Researcher: The target is a cytoplasmic protein from Alcaligenes, possibly just one domain of it: MNPLRLILRQNGKEVGHFESSPCCPPEQLIAVARHLMTLPDSELELQQAKGEHRILDSGPHGLRVLSAQVLYETADLQVWLQQGSKVSV

The starting binder is a nanobody: QVQLAETGGGLVQPGGARTLSCAASESIPSIGAQGWYRQAPGKPRELVAEILKPHTTIYGDSLKGRFTISRDNAANTVNLQMNNLAPEDTALYYCNAVRLRKNRLIVYWGQGTQVTVSS

A model of the two together, with the target as the first chain:
Amino acid sequence: MNPLRLILRQNGKEVGHFESSPCCPPEQLIAVARHLMTLPDSELELQQAKGEHRILDSGPHGLRVLSAQVLYETADLQVWLQQGSKVSV
Amino acid sequence: QVQLAETGGGLVQPGGARTLSCAASESIPSIGAQGWYRQAPGKPRELVAEILKPHTTIYGDSLKGRFTISRDNAANTVNLQMNNLAPEDTALYYCNAVRLRKNRLIVYWGQGTQVTVSS
Repeated sequence: MNPLRLILRQNGKEVGHFESSPCCPPEQLIAVARHLMTLPDSELELQQAKGEHRILDSGPHGLRVLSAQVLYETADLQVWLQQGSKVSV
Repeated sequence: QVQLAETGGGLVQPGGARTLSCAASESIPSIGAQGWYRQAPGKPRELVAEILKPHTTIYGDSLKGRFTISRDNAANTVNLQMNNLAPEDTALYYCNAVRLRKNRLIVYWGQGTQVTVSS
């Protein structure tokens, strides 16, 4: 599963973000989101890692990586929140 | 901006039942989710129940199947039927509405209504 990033904004400004580890079950990040939803004047945004953008240099030793950035895309909050809908059995 | 008003709180005997209602200032079908949270003194606010459009319901882990959420779109209300109430259900109950736009959400809150279950 691609890593997820949960962005918290307050009063229209990003306060911070929380990124899931690759092995983190989605339920733990959903629980974090549910808690953050109780904060006043807060907005949440969900993103998902889709790959990396790399800048390469070609030289006598072949290719080398000059920079790498994780690319994030929007993710569907409604579908994601539904994954936390199971109650204790 | 969504304004929410809760009604139905009050004093209840253990084993009793109560229905909370929440009136919304906007059309509920345009909002992505609506629900109820509660907060007991000294504890964090926790999910009680939520309806995600079109009609998926989510309940909090600690309710033991005693609570039922419903929505009346014609009346712009969200109701919480609570059965077999116990002292641990004593809390301030908040209605909320969540505007869902694909990857973003904004939460709107009511002022809360107190439910007190006497021991």

Where does it sit?

Modeller: Across two helices and a neighbouring strand. Numbering each chain sequentially, the binder's CDR3 pairs with the target's strand at L44, CDR2 meets target Q78 and Q82, and the framework rests against target R34 and T38. All structures and outcomes here are computed predictions, with nothing measured.

Researcher: What does I28V/L52A/K53D do to the nanobody?

Modeller: It is predicted to weaken binding, and no reliable pose emerges. In CDR2, L52 grazes target Q78 and Q82 and K53 makes a backbone hydrogen bond to Q78, while CDR1's I28 has no lasting contact. Shrinking one CDR2 residue and reversing its neighbour's charge may unsettle that loop.

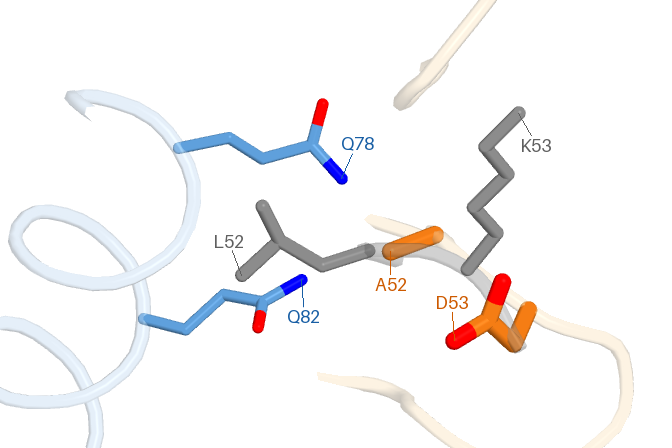
L52A and K53D near target Q78 and Q82, with old side chains gray, new ones orange and target residues blue. Each close-up shows one of several predicted models, with close polar atoms joined by dashes; the discussion ignores those that don't recur across predictions.

Researcher: And L100R/K102G/I106K, all in CDR3?

Modeller: The modelled interaction gets stronger, making this the incumbent. L100 lay against target Q78 and I106 against E43; now R100 forms a salt bridge with target D76, and K106 with D41. Position 102 loses its backbone bond to target L77. Complementing those acids plausibly outweighs the loss, though no change is isolated.

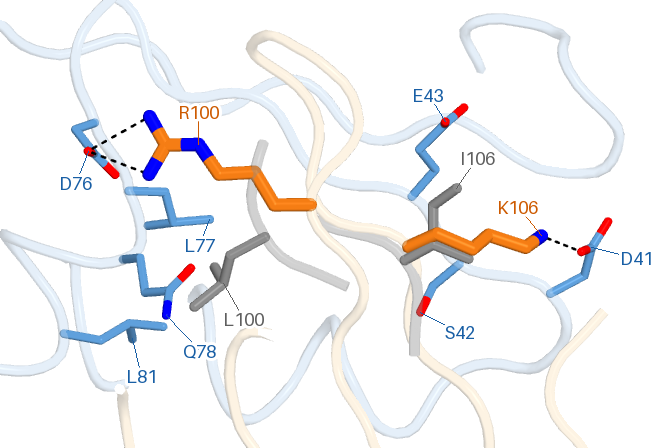
I106K and L100R with target D41, E43, D76 and Q78.

Researcher: Next, I58Y/R104D?

Modeller: Predicted binding weakens sharply, with no dependable placement. Binder R104 pairs with target E43, despite the positive R9 nearby, so aspartate would face acids with its own charge. Tyrosine also adds bulk where CDR2's I58 meets target S85.

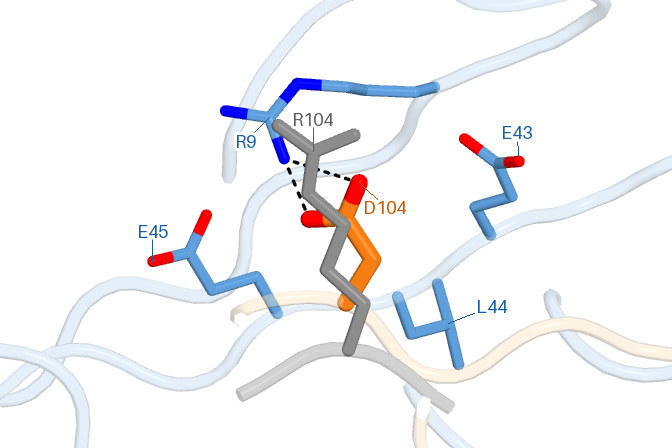
R104D with target R9, E43 and E45.

Researcher: How about L105R/K106E?

Modeller: This is predicted to bind far more weakly, and its pose is uncertain. Binder L105 bonds to target L44 through the backbone and nestles against L77 and Q78. Arginine would bring charge into that partly greasy spot, while E106 would repel target D41.

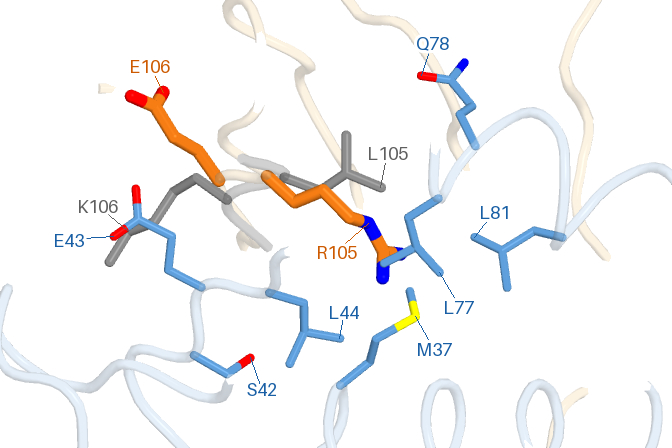
L105R and K106E laid onto the incumbent's pose, near target E43, L44 and L77.

Researcher: What comes of L52H/I58E/R100N?

Modeller: The modelled interaction gets weaker, without a convincing pose. Asparagine cannot keep R100's salt bridge to target D76, and polar groups replace the hydrocarbon touching target Q82 and S85. Any of these could contribute.

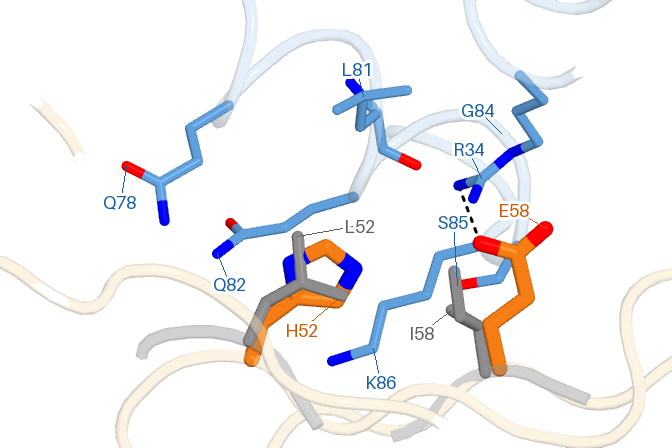
I58E and L52H near target R34, Q82 and S85.

Researcher: And L52V/V107L?

Modeller: Predicted binding is much weaker, with no settled pose. Binder L52 leans on target Q82; CDR3's V107 touches target M37 and bonds to the backbone of S42. Valine might fall short at 52, or leucine crowd 107, but the contacts don't explain so large a drop.

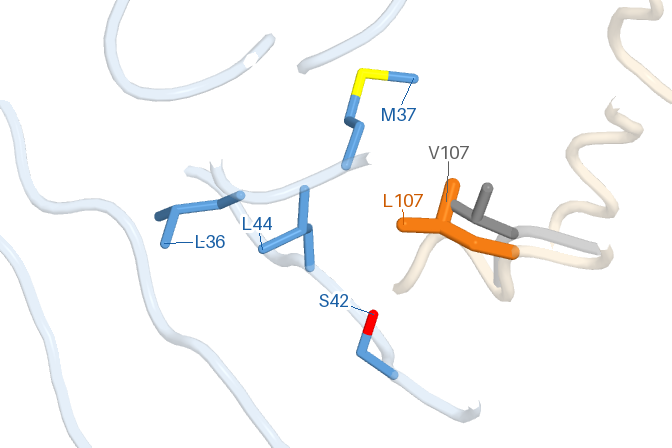
V107L beside target M37 and S42.

Researcher: What about A33F/P54T?

Modeller: It is predicted to strengthen binding and becomes the incumbent. In CDR1, A33 hardly reached target Q78, whereas F33 fits against M37, Q78 and L81. CDR2's position 54 goes from brushing target Q82 to no persistent contact. The ring covering a hydrophobic patch is the likelier contributor, though the changes come together.

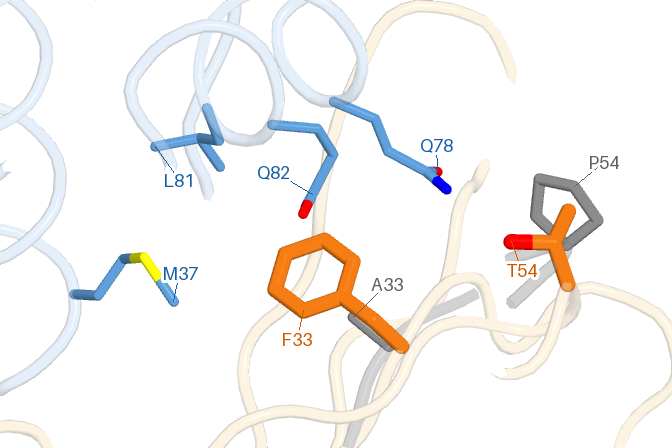
A33F and P54T with target M37, Q78, L81 and Q82.

Researcher: Then F33Y/L52S?

Modeller: The design is predicted to bind more weakly. Binder Y33 keeps target Q78 and L81 but loses M37, perhaps because its hydroxyl suits that patch poorly. Serine at 52 only skims target Q82, which leucine lay against.

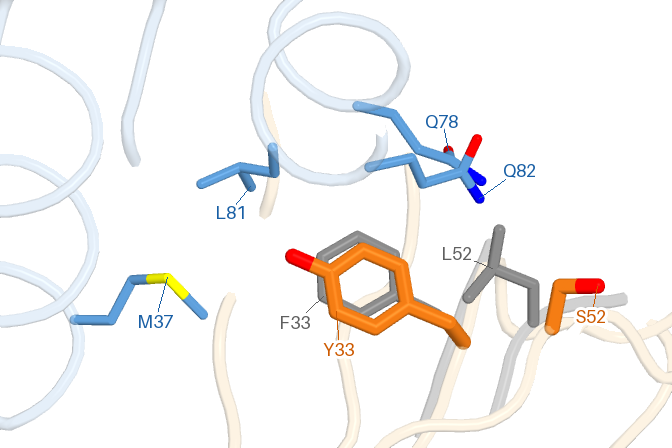
F33Y and L52S with target M37, Q78, L81 and Q82.

Researcher: How does K106Y/V107H fare?

Modeller: The modelled interaction gets far weaker, and placement is unreliable. Tyrosine lacks the charge that pairs K106 with target D41, and histidine may be too bulky where V107 meets target M37 and S42.

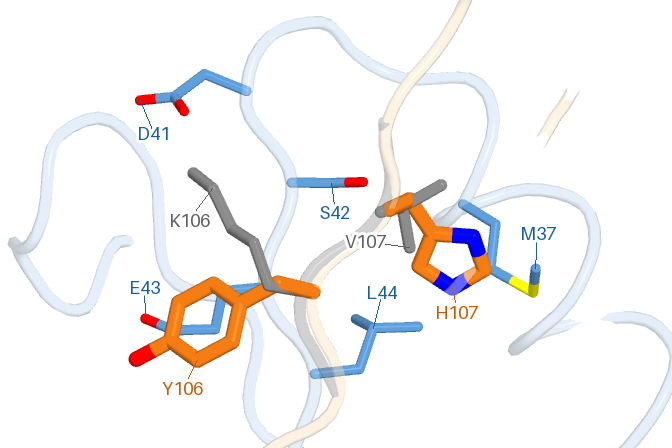
K106Y and V107H laid onto the incumbent's pose, near target M37, D41 and S42.

Researcher: And R104H/L105K?

Modeller: It is predicted to weaken binding greatly, leaving no trustworthy pose. Mostly neutral histidine would surrender R104's salt bridges to target E43 and E45, and lysine puts a charge beside target L77.

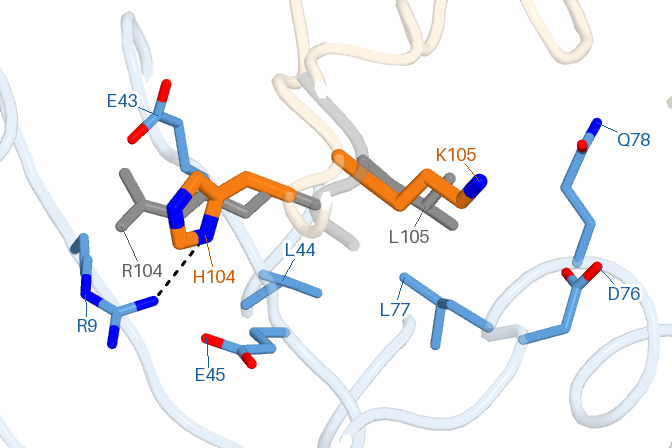
L105K and R104H with target E43, E45 and L77.

Researcher: What about R104Y/L105V?

Modeller: Predicted binding weakens. Binder Y104 spreads over target I7, R9 and E43 through E45, but forms no salt bridges. V105 keeps the backbone bond to target L44 yet no longer reaches L77 or Q78. Added contact apparently fails to repay those losses.

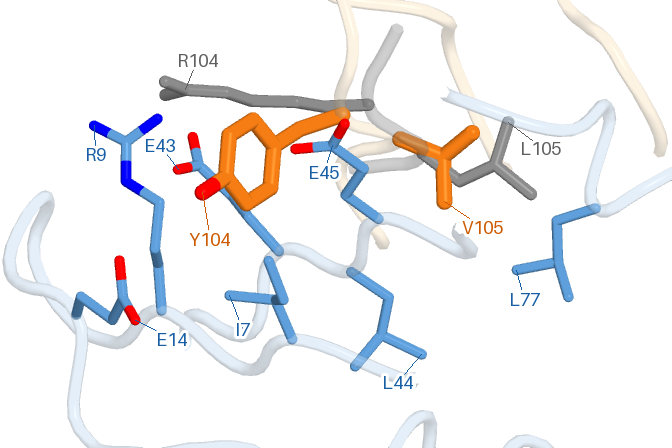
R104Y and L105V with target I7, R9, E43, L44, E45 and L77.

Researcher: Next, E50W/K106N?

Modeller: This is predicted to bind much more weakly, with no clear pose. CDR2's E50 pairs with target R34 and hydrogen-bonds to Q82, while K106 pairs with target D41. Both salt bridges are forfeited, and tryptophan may also crowd the helices.

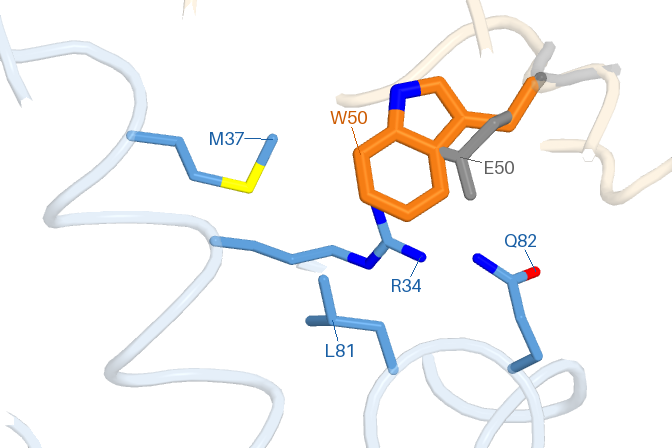
E50W laid onto the incumbent's pose, near target R34, M37, L81 and Q82.

Researcher: And N103D/V107S?

Modeller: The modelled interaction gets weaker. In CDR3, D103 retains asparagine's hydrogen bond to target T74 but loses contact with E45, possibly through charge repulsion. S107 only grazes target M37 and S42, without valine's backbone bond.

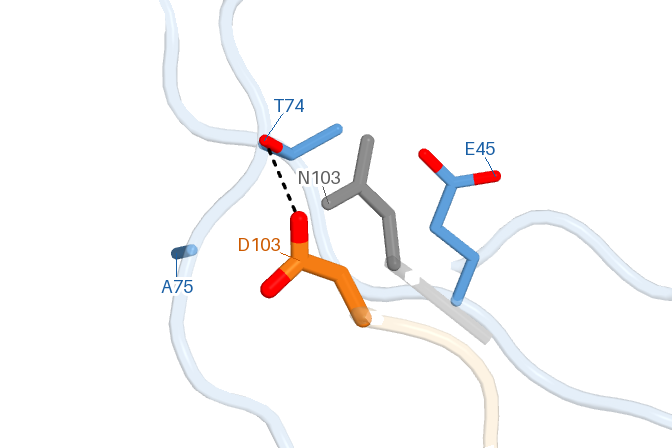
N103D with target E45 and T74.

Researcher: What does T56R/I58R/K106R do?

Modeller: Predicted binding weakens considerably. CDR2's position 56 holds no contact before or after, and R106 keeps lysine's contacts with target D41 and E43. Suspicion falls on R58, which exchanges contact with target Q82 and S85 for a place near the like-charged R34.

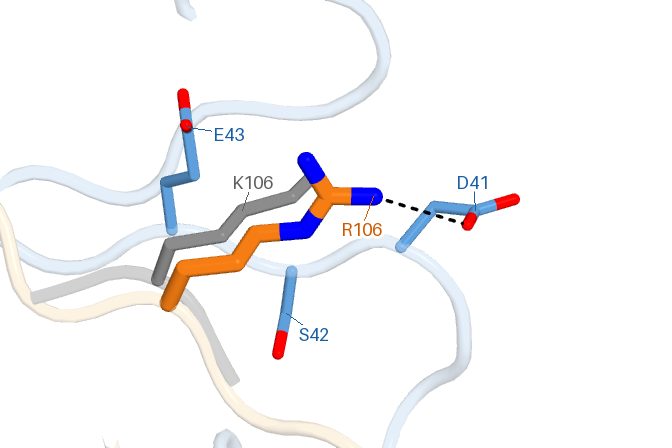
K106R with target D41, S42 and E43.

Researcher: How about F33I/E50Q/R104S?

Modeller: The modelled interaction gets much weaker, and the binder shifts. I33 misses target M37, Q50 loses the salt bridge to target R34, and S104 offers a hydrogen bond to target E43 in place of two salt bridges. Framework contacts with target R34 and T38 also go.

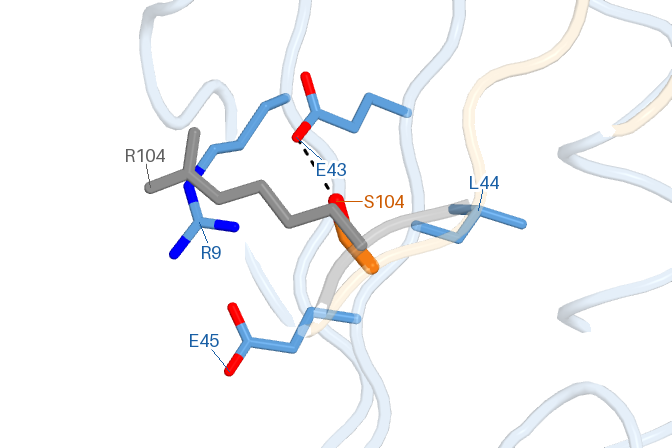
R104S with target R9, E43 and E45.

Researcher: Then E50N/L105F?

Modeller: It is predicted to bind far more weakly and cannot be placed reliably. Asparagine removes the charge facing target R34. Phenylalanine stays hydrophobic, but may not fit leucine's space beside target L77 and Q78.

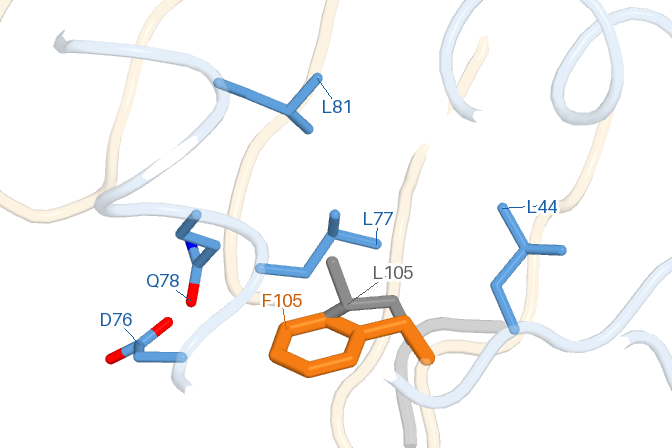
L105F with target L44, L77 and Q78.

Researcher: And R100Y/L105R?

Modeller: This is predicted to weaken binding sharply, with the pose unresolved. Tyrosine gives up the salt bridge to target D76, and arginine again sets a charge beside target L77.

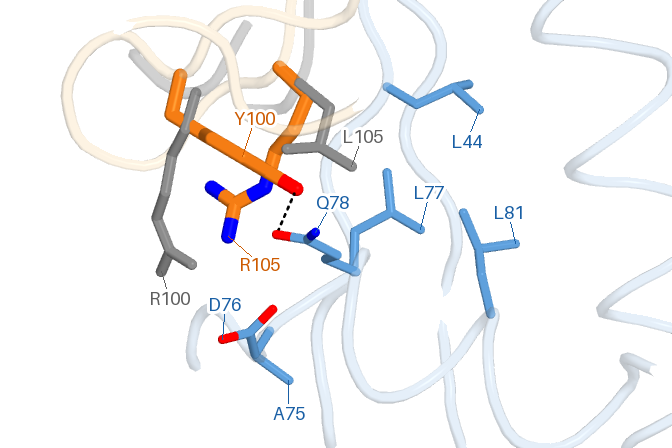
L105R and R100Y with target L44, D76 and L77.

Researcher: What about T56R/V107S?

Modeller: The design is predicted to bind more tightly and takes over as incumbent. R56 brushes target Q82 and V87, where threonine had no lasting contact, and framework L47 regains target R34. S107 loses valine's backbone bond to target S42 and most contact with M37. These contacts don't readily explain the gain, but they accompany two changes that appeared in weaker predicted binders, which shifts suspicion onto their earlier companions.

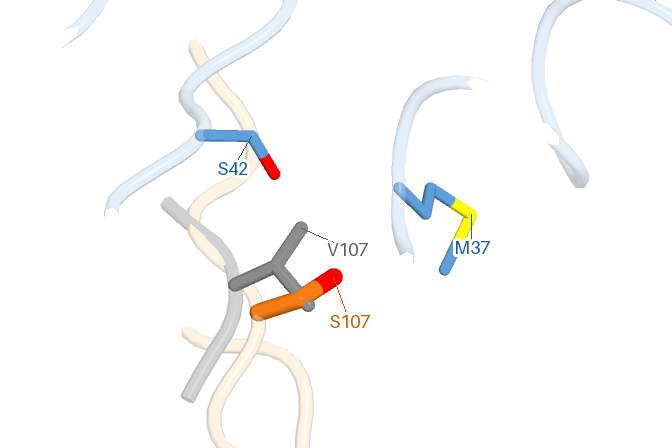
V107S beside target M37 and S42.

Researcher: And I58R/K106R?

Modeller: The modelled interaction gets far weaker. Binder R106 preserves the salt bridge to target D41, while R58 again leaves target Q82 and S85 and approaches R34. Repulsion is the likeliest reason, although this pair is never separated.

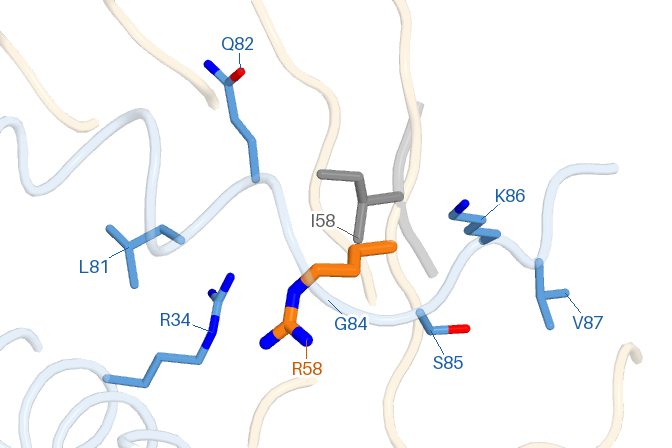
I58R with target R34, Q82 and S85.

Researcher: Which design comes out best?

Modeller: The one carrying A33F/P54T/T56R/L100R/K102G/I106K/V107S. It is predicted to bind far more tightly than the start, with moderate confidence in the interface: QVQLAETGGGLVQPGGARTLSCAASESIPSIGFQGWYRQAPGKPRELVAEILKTHRTIYGDSLKGRFTISRDNAANTVNLQMNNLAPEDTALYYCNAVRRRGNRLKSYWGQGTQVTVSS

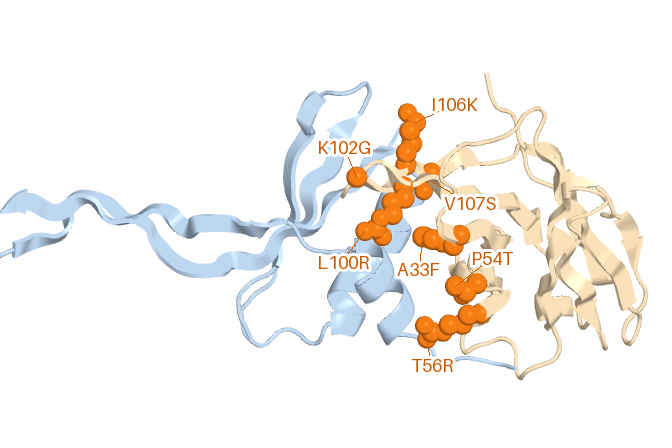
The final complex, with the target pale blue, the binder pale orange and side chains differing from the start as orange spheres.

Researcher: What does this target want from a binder?

Modeller: The predictions favor matched charges around a hydrophobic centre. On the binder, that means R100 facing target D76, R104 facing E43 and E45, K106 facing D41, and E50 facing R34. They favor phenylalanine at 33 against target M37 and L81, and leucine at 105 against L77, its backbone paired with L44. L52 and I58 supply hydrocarbon against target Q82 and S85, and the framework covers R34 through T38.

Every round combines changes, so individual preferences are inferred. The predictions argue against neutralising or reversing those paired charges, shrinking 52, putting charge at 58 or acid at 103, enlarging 107, or replacing L105 with anything charged, shorter or bulkier.